# Mutating a nanobody against a bacterial aldoketomutase

The starting design was a 124-residue nanobody modelled against a patch of helix and strand on a bacterial aldoketomutase.

Target sequence: MRIAHTMLRVKSMDESLDFYTNKLGLELRSHKELPGAEADLAFIRDPKSGHEIELTYNHDGRDYDLGDAFGHIAFYVESVDETFEEWRAKGVSFSLEPKTMKNGTRIAFAVDPTGYKIELIEAPEQA

Starting nanobody: QVQLQESGGGLVQAGGSLRLSCAASGRTSSRLVMGWFRQAPGKEREFVAAVFWFTGITYYADSVKGRFTISRDNAKNTVFLQMNSLKPEDTAVYYCAGLVNFDTDTGSVYAKYWGKGTQVTVSS

This is the structural model for those sequences.
């Protein structure tokens, strides 16, 4: 078995598609209006791993309470500091600027348009 | 919900150029891929070019590669088709289209929104 996708409900499909594609660089693989036009689905693919995030937009204008149980989705990057500057210049909000953890790992946290936390982790060094 | 309005068609001599415009309204999620199709009299409607709105990735039919360029202006919600080196075979009604259902793995595409079309006539 393998993970097919992680689903996030989003408050704005336009803002979330811009965030995950133009700002983060993921691929928009598929879009679908559900019958009855009550929701739209978009599947955003990480081209390196093939893993997908499903974005679900409900047309009823509802708000979401994210609670405190869900943590985040994390991405490896070559440089957290360079990614931070690039994404900040594109208007990405951060809840934690680049920081080195006690174990030496460099991280940062971005916030997506709905409020989901996105962790950046500097990839393990490999030559 | 989504409305599409083409402009820029007309009569042009072979070898000439035209630029088509398509003004779009409505939610961007309802027109994530915008494109141009054309239909000559007595023929089936055929794909010309498409652009992914957020990424700017483009696709072209083989018959127009190197001659036509699709682009978009996010600020104006407008898609353009720059047509160069026009041939009499390019004569058709050109339609702007908004694609709402698609899957790039299968190549499945469903255009839900269509403009009224603009006539392009290329004389020899």
């Amino acid at each position: 078995m393998r993970i097919a996708h992680t689903m996030l409900r989003v408050k704005s499909m336009d803002e979330s598609l811009d965030f995950y594609t133009n700002k983060l660089g993921l691929e928009l693989r598929s879009h679908k209006e559900l019958p009855g036009a009550e929701a739209d689905l978009a599947f955003i693919r990480d081209p390196k791993s093939g893993h997908e995030i499903e974005l679900t937009y409900n047309h009823d204008g509802r708000d979401y309470d994210l609670g405190d149980a869900f943590g985040h989705i994390a991405f490896y990057v070559e440089s957290v500091d360079e990614t931070f500057e690039e994404w900040r210049a594109k208007g990405v909000s951060f809840s934690l600027e680049p920081k080195t953890m006690k174990n030496g790992t460099r991280i940062a946290f971005a916030v997506d348009p709905t409020g989901y936390k996105i962790e950046l982790i500097e990839a393990p060094e490999q030559a | 919900q989504v409305q599409l309005q083409e402009s820029g068609g007309g009569l042009v001599q072979a070898g000439g150029s035209l630029r088509l415009s398509c003004a779009a309204s409505g939610r961007t999620s309802s027109r994530l891929v915008m494109g141009w199709f054309r239909q000559a009299p007595g023929k089936e409607r055929e794909f010309v070019a498409a652009v992914f709105w957020f990424t700017g990735i483009t696709y072209y039919a083989d018959s127009v590669k190197g001659r036509f360029t699709i682009s978009r202006d996010n600020a104006k919600n407008t898609v353009f088709l720059q047509m160069n080196s026009l041939k009499p075979e390019d004569t058709a009604v050109y339609y702007c289209a908004g694609l709402v259902n698609f899957d790039t793995d299968t190549g499945s595409v469903y255009a839900k929104y269509w403009g009224k079309g603009t006539q392009v006539t290329v004389s020899s």

All structures were predicted, and each effect came from comparing computed interfaces, not from measurement. Residues are numbered sequentially along each chain, without an antibody numbering scheme.

The nanobody's CDR3 loop ran along a target strand, with F102 and T104 pairing backbone to backbone with target H31 and R29. Binder F102 also lay against target L28 through H31. Around it, binder D103, D105 and K112 formed salt bridges with target R29, R45 and E33, respectively. CDR1 and CDR2 reached the helix, where binder F54 rested on target D14, L17 and D18, and binder L32 spanned target L17 and H31.

Every mutation was in the nanobody, and each mutant was compared with the baseline, the best design up to that point.

## 1. D103H

D103H was predicted to weaken binding greatly. The aspartate had formed a salt bridge with target R29 and touched target S30. The mutant could not be placed reliably, so its contacts were unknown, but a mostly uncharged histidine was probably a poor partner for the arginine.

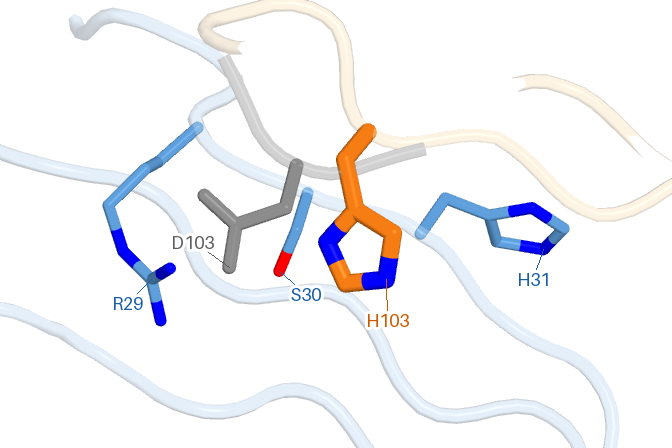
D103H beside target R29, S30 and H31, with the old side chain gray, the new one orange and target residues blue. In every panel, a dashed line is a polar contact in that particular model; the description keeps to bonds found in a majority of the models.

## 2. N101S/F102L

N101S/F102L gave a predicted loss. Binder N101 had hydrogen-bonded to the backbone of target E33, and binder F102 had covered the neighboring stretch of strand. With no trustworthy pose, this mutant alone could not show which change mattered.

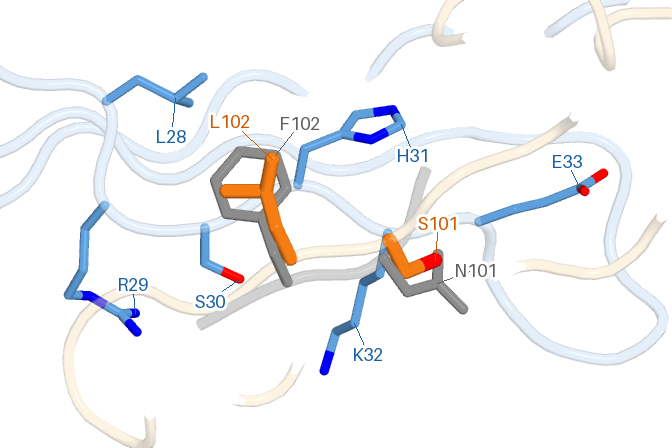
N101S/F102L along target L28 through E33.

## 3. F102L

On its own, F102L was expected to make a weaker binder, so a loss did not require N101S. The pose was again uncertain. Leucine is hydrophobic too, but probably could not replace the broad ring lying across target L28 through H31.

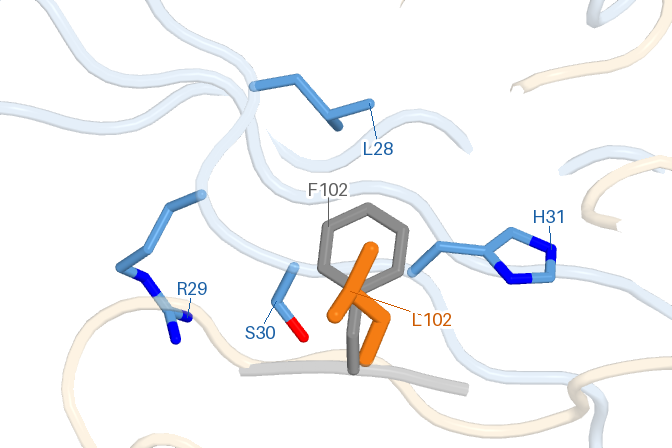
F102L with target L28, R29, S30 and H31.

## 4. F52L/T55V

F52L/T55V was predicted to strengthen binding and became the baseline. Binder F52 had only grazed target L28, whereas L52 packed against it. Binder T55 had hardly reached target T21 and N22, whereas V55 rested on target L17 and D18 and hydrogen-bonded through its backbone to target N22.

Elsewhere, binder I57 gained contact with target T21 and binder N101 with target K32, while binder V100 lost a backbone hydrogen bond to target H31. CDR2 seemed to fit more snugly, though neither mutation could be credited separately.

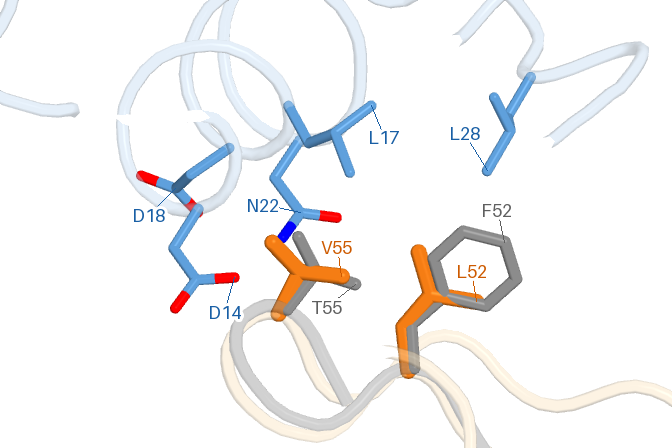
F52L/T55V with target D14, L17, D18, N22 and L28, the old binder laid onto the new pose.

## 5. D103G

A large predicted loss followed from D103G, and no dependable pose emerged. Glycine has no side chain to pair with target R29 or lean on target S30, and it may also have loosened the loop.

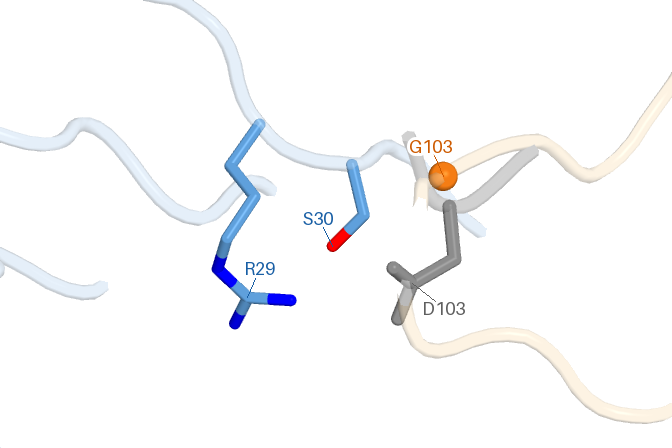
D103G next to target R29 and S30.

## 6. Y59S

Y59S was predicted to be deleterious. The tyrosine had only brushed target L28, and serine found no lasting contact. The pose shifted, however: binder V33, F54 and V55 lost packing on target H31, D14 and D18, respectively, although binder V100 regained its hydrogen bond. The tyrosine may have helped position the binding surface.

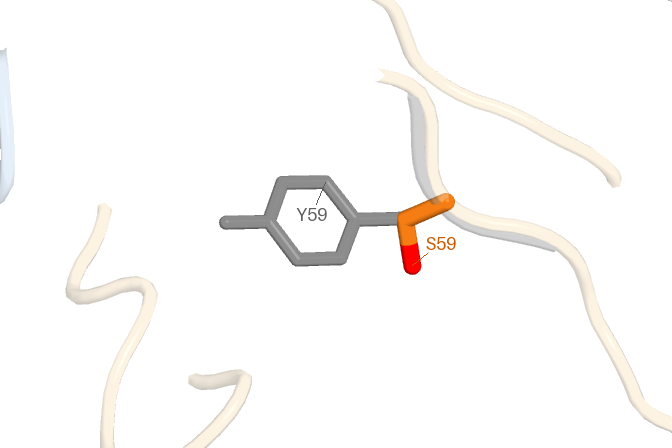
Y59S, with the old binder laid onto the new pose and no target residue near enough to draw.

## 7. I57N/F102V

The I57N/F102V mutant was expected to be a far weaker binder. Asparagine lost the isoleucine's contact with target T21. Valine kept the backbone hydrogen bonds to target S30 and H31 but lost the ring's packing on target L28, S30 and H31. Among other changes, binder V55 lost its hydrogen bond to target N22. Reduced hydrophobic contact was a plausible cause, with each mutation's share unresolved.

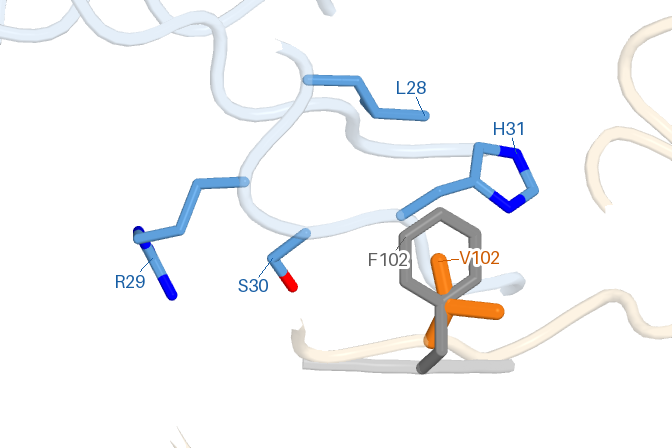
F102V against target L28 through H31.

## 8. L32V

L32V was predicted to weaken binding. Both side chains touched target H31, while binder V55 lost contact with target L17 and binder I57 gained contact with target N22. These small rearrangements did not clearly explain the result.

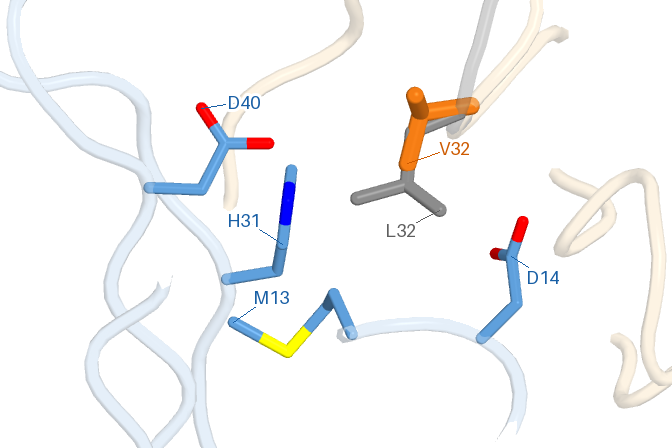
L32V among target M13, D14, H31 and D40.

## 9. L32P

L32P brought a predicted loss. Proline still met target H31, but binder V55 lost its hydrogen bond to target N22, and binder K112 its salt bridge to target E33. Proline restricts the backbone, which may have altered how the nanobody sat.

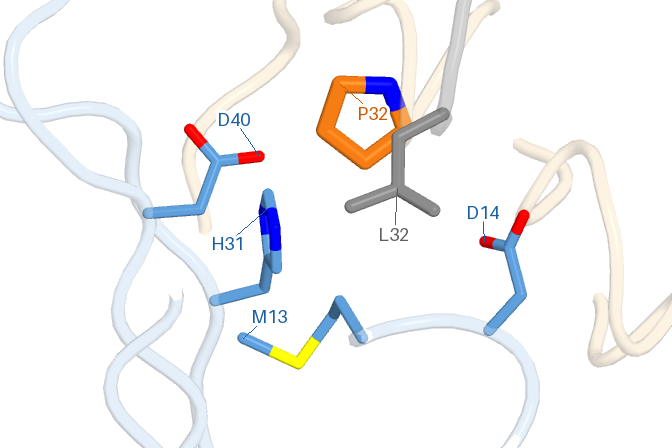
L32P near target M13, D14, H31 and D40.

## 10. L32R

L32R was predicted to be beneficial and joined F52L/T55V in the baseline. Leucine had touched only target H31. Arginine kept that contact, added packing on target M13 and formed salt bridges with target D14 and D40. Its long hydrocarbon stem and positive tip apparently suited a site bordered by acids, which leucine, valine and proline could not pair with.

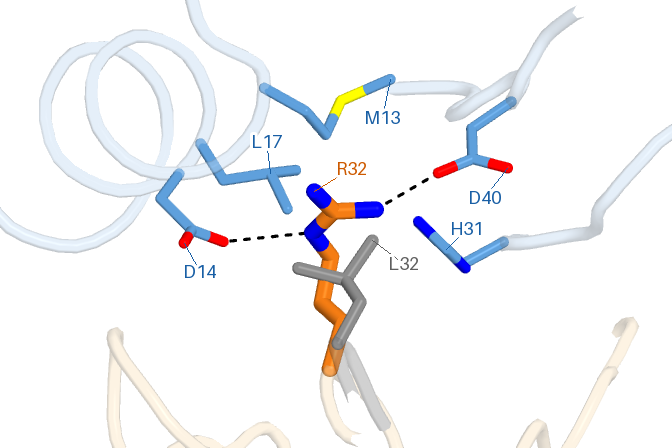
L32R with target M13, D14, L17, H31 and D40.

## 11. Y110T

Y110T was predicted to be neutral and was not kept. Neither residue made a consistent contact with the target, which likely explained the indifference.

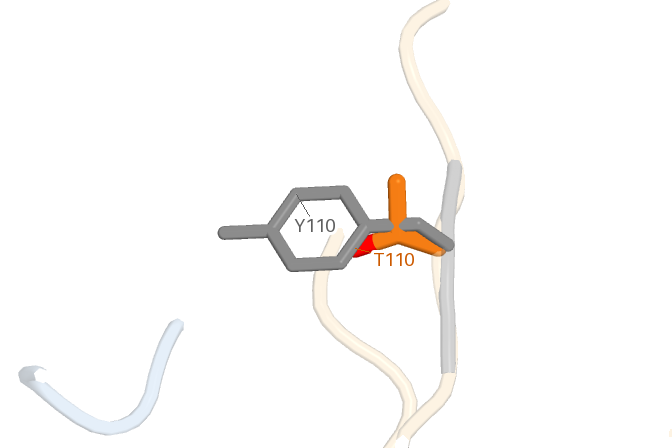
Y110T, with no target residue close enough to show.

## 12. F54K/D103H

For F54K/D103H, the predicted loss was large. Lysine retained the phenylalanine's contact with target D14 but not with target D18, and formed no salt bridge with either acid. Histidine touched target R29 and S30, but offered the arginine a hydrogen bond in place of a salt bridge. Binder D105 also lost its salt bridge to target R29. D103H had been very damaging alone on the starting design, so it might have accounted for much of this loss.

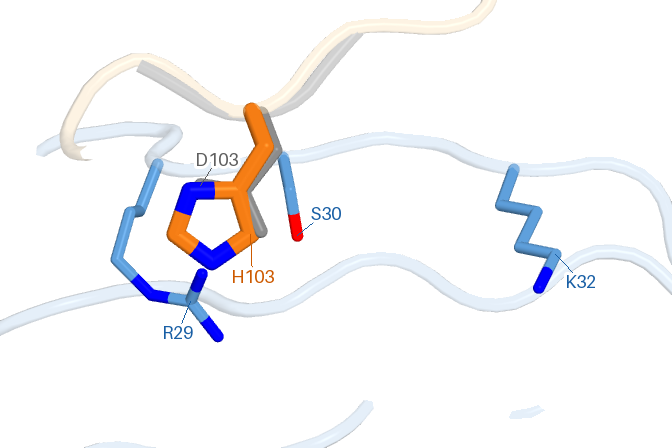
D103H facing target R29, S30 and K32.

## 13. N101W

N101W left predicted binding about the same, and the baseline stood. Tryptophan kept the packing on target K32 but gave up the hydrogen bond to the backbone of target E33. Gains elsewhere, including a salt bridge from binder R31 to target E33, may have offset this and some lost packing nearby.

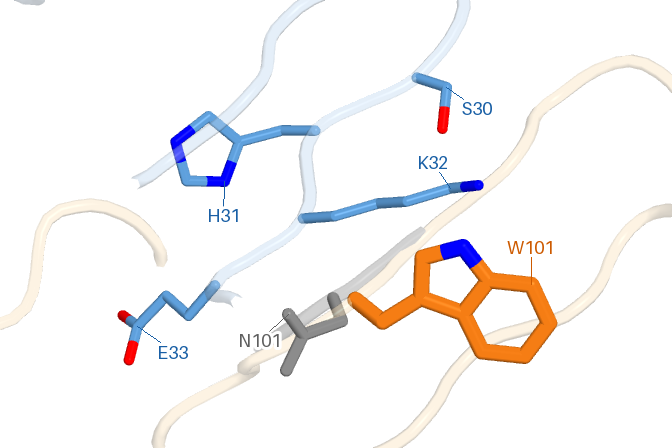
N101W alongside target S30, H31, K32 and E33.

## 14. N101R

N101R was predicted to be strongly deleterious, and its pose could not be established. Bulk or loss of the asparagine's hydrogen bond seemed insufficient explanations, since tryptophan had been tolerated. A positive charge beside target K32 was a possible cause.

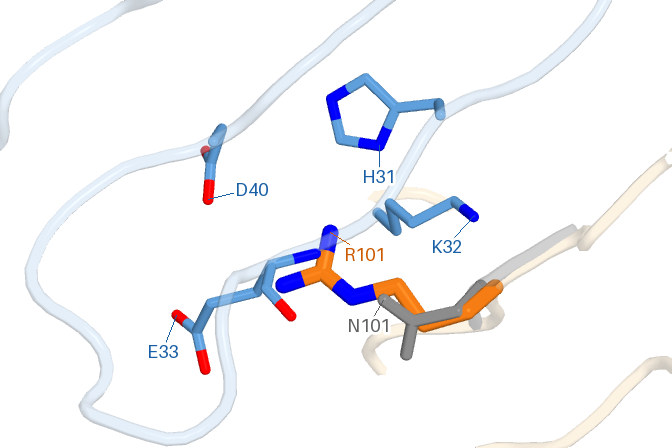
N101R laid onto the earlier design's pose, with target H31, K32, E33 and D40.

## 15. F102L

Made on the baseline carrying L32R/F52L/T55V, F102L was again predicted to weaken binding. Leucine preserved the backbone hydrogen bonds to target S30 and H31 but lost the packing across target L28 through H31. Neighboring binder N101 also lost its contacts, while binder V100 engaged target E33. As with valine, backbone pairing apparently could not make up for the missing ring.

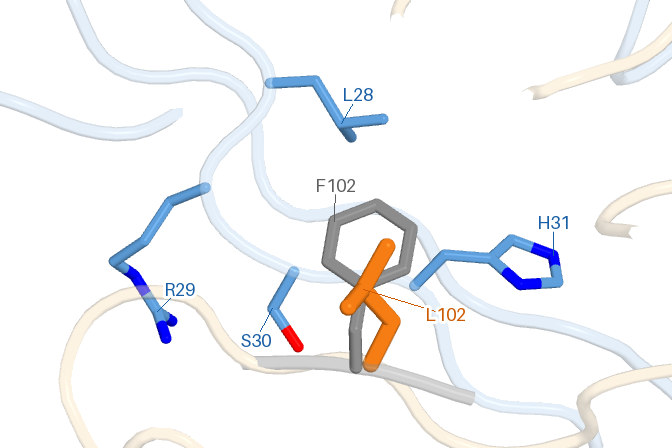
F102L beside target L28, R29, S30 and H31.

## 16. D103L

D103L was expected to produce a much weaker binder, and no reliable pose was found. Leucine roughly resembles aspartate in shape but lacks its charge. Together with histidine and glycine, it pointed to the salt bridge with target R29 as the likely requirement.

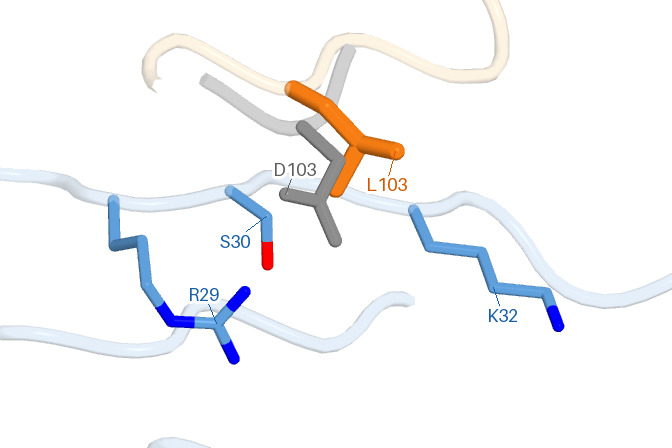
D103L near target R29, S30 and K32.

## 17. L99N

L99N gave a predicted gain and was carried forward. Leucine had simply rested against target E33, whereas asparagine hydrogen-bonded to it. An amide was plausibly a better neighbor for a carboxylate than a hydrocarbon had been. Binder R32 also gained a hydrogen bond to target H31, and binder I57 gained packing on target L28.

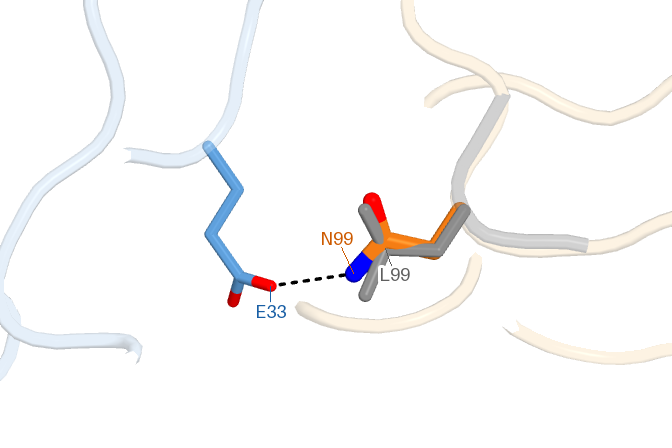
L99N next to target E33.

## The final design and what the target favored

The best design carried L32R/F52L/T55V/L99N. It had a confidently modelled interface and was expected to be a far stronger binder than the starting nanobody.

Final nanobody: QVQLQESGGGLVQAGGSLRLSCAASGRTSSRRVMGWFRQAPGKEREFVAAVLWFVGITYYADSVKGRFTISRDNAKNTVFLQMNSLKPEDTAVYYCAGNVNFDTDTGSVYAKYWGKGTQVTVSS

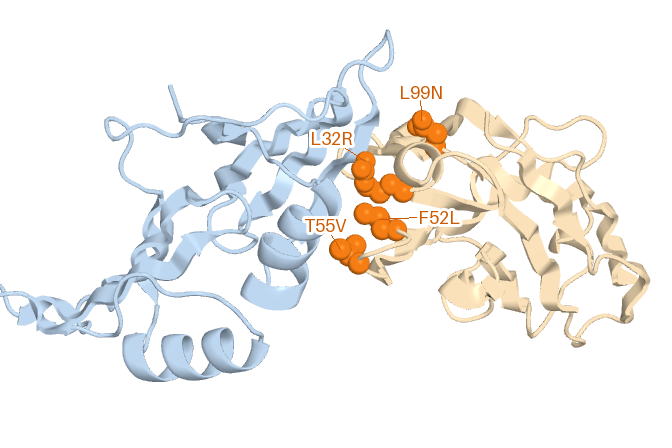
The final complex, with the target pale blue, the binder pale orange and side chains that differ from the start as orange spheres.

The predictions favored a CDR3 paired with the target strand, with an aromatic ring at binder position 102 covering target L28 through H31 and an aspartate at binder position 103 facing target R29 and K32. They also favored polar partners for the target's acids: arginine at binder position 32 for target D14 and D40, and asparagine at binder position 99 for target E33. In CDR2, the aliphatic pair L52 and V55 was preferred against target L28 and L17, and Y59 was worth keeping, ending with a hydrogen bond to the backbone of target L28.

On the binder, the predictions argued against removing the charge at 103, replacing the ring at 102 with a smaller aliphatic group, or placing arginine at 101, serine at 59, or valine or proline at 32. Tryptophan at 101 and threonine at 110 were tolerated without predicted benefit.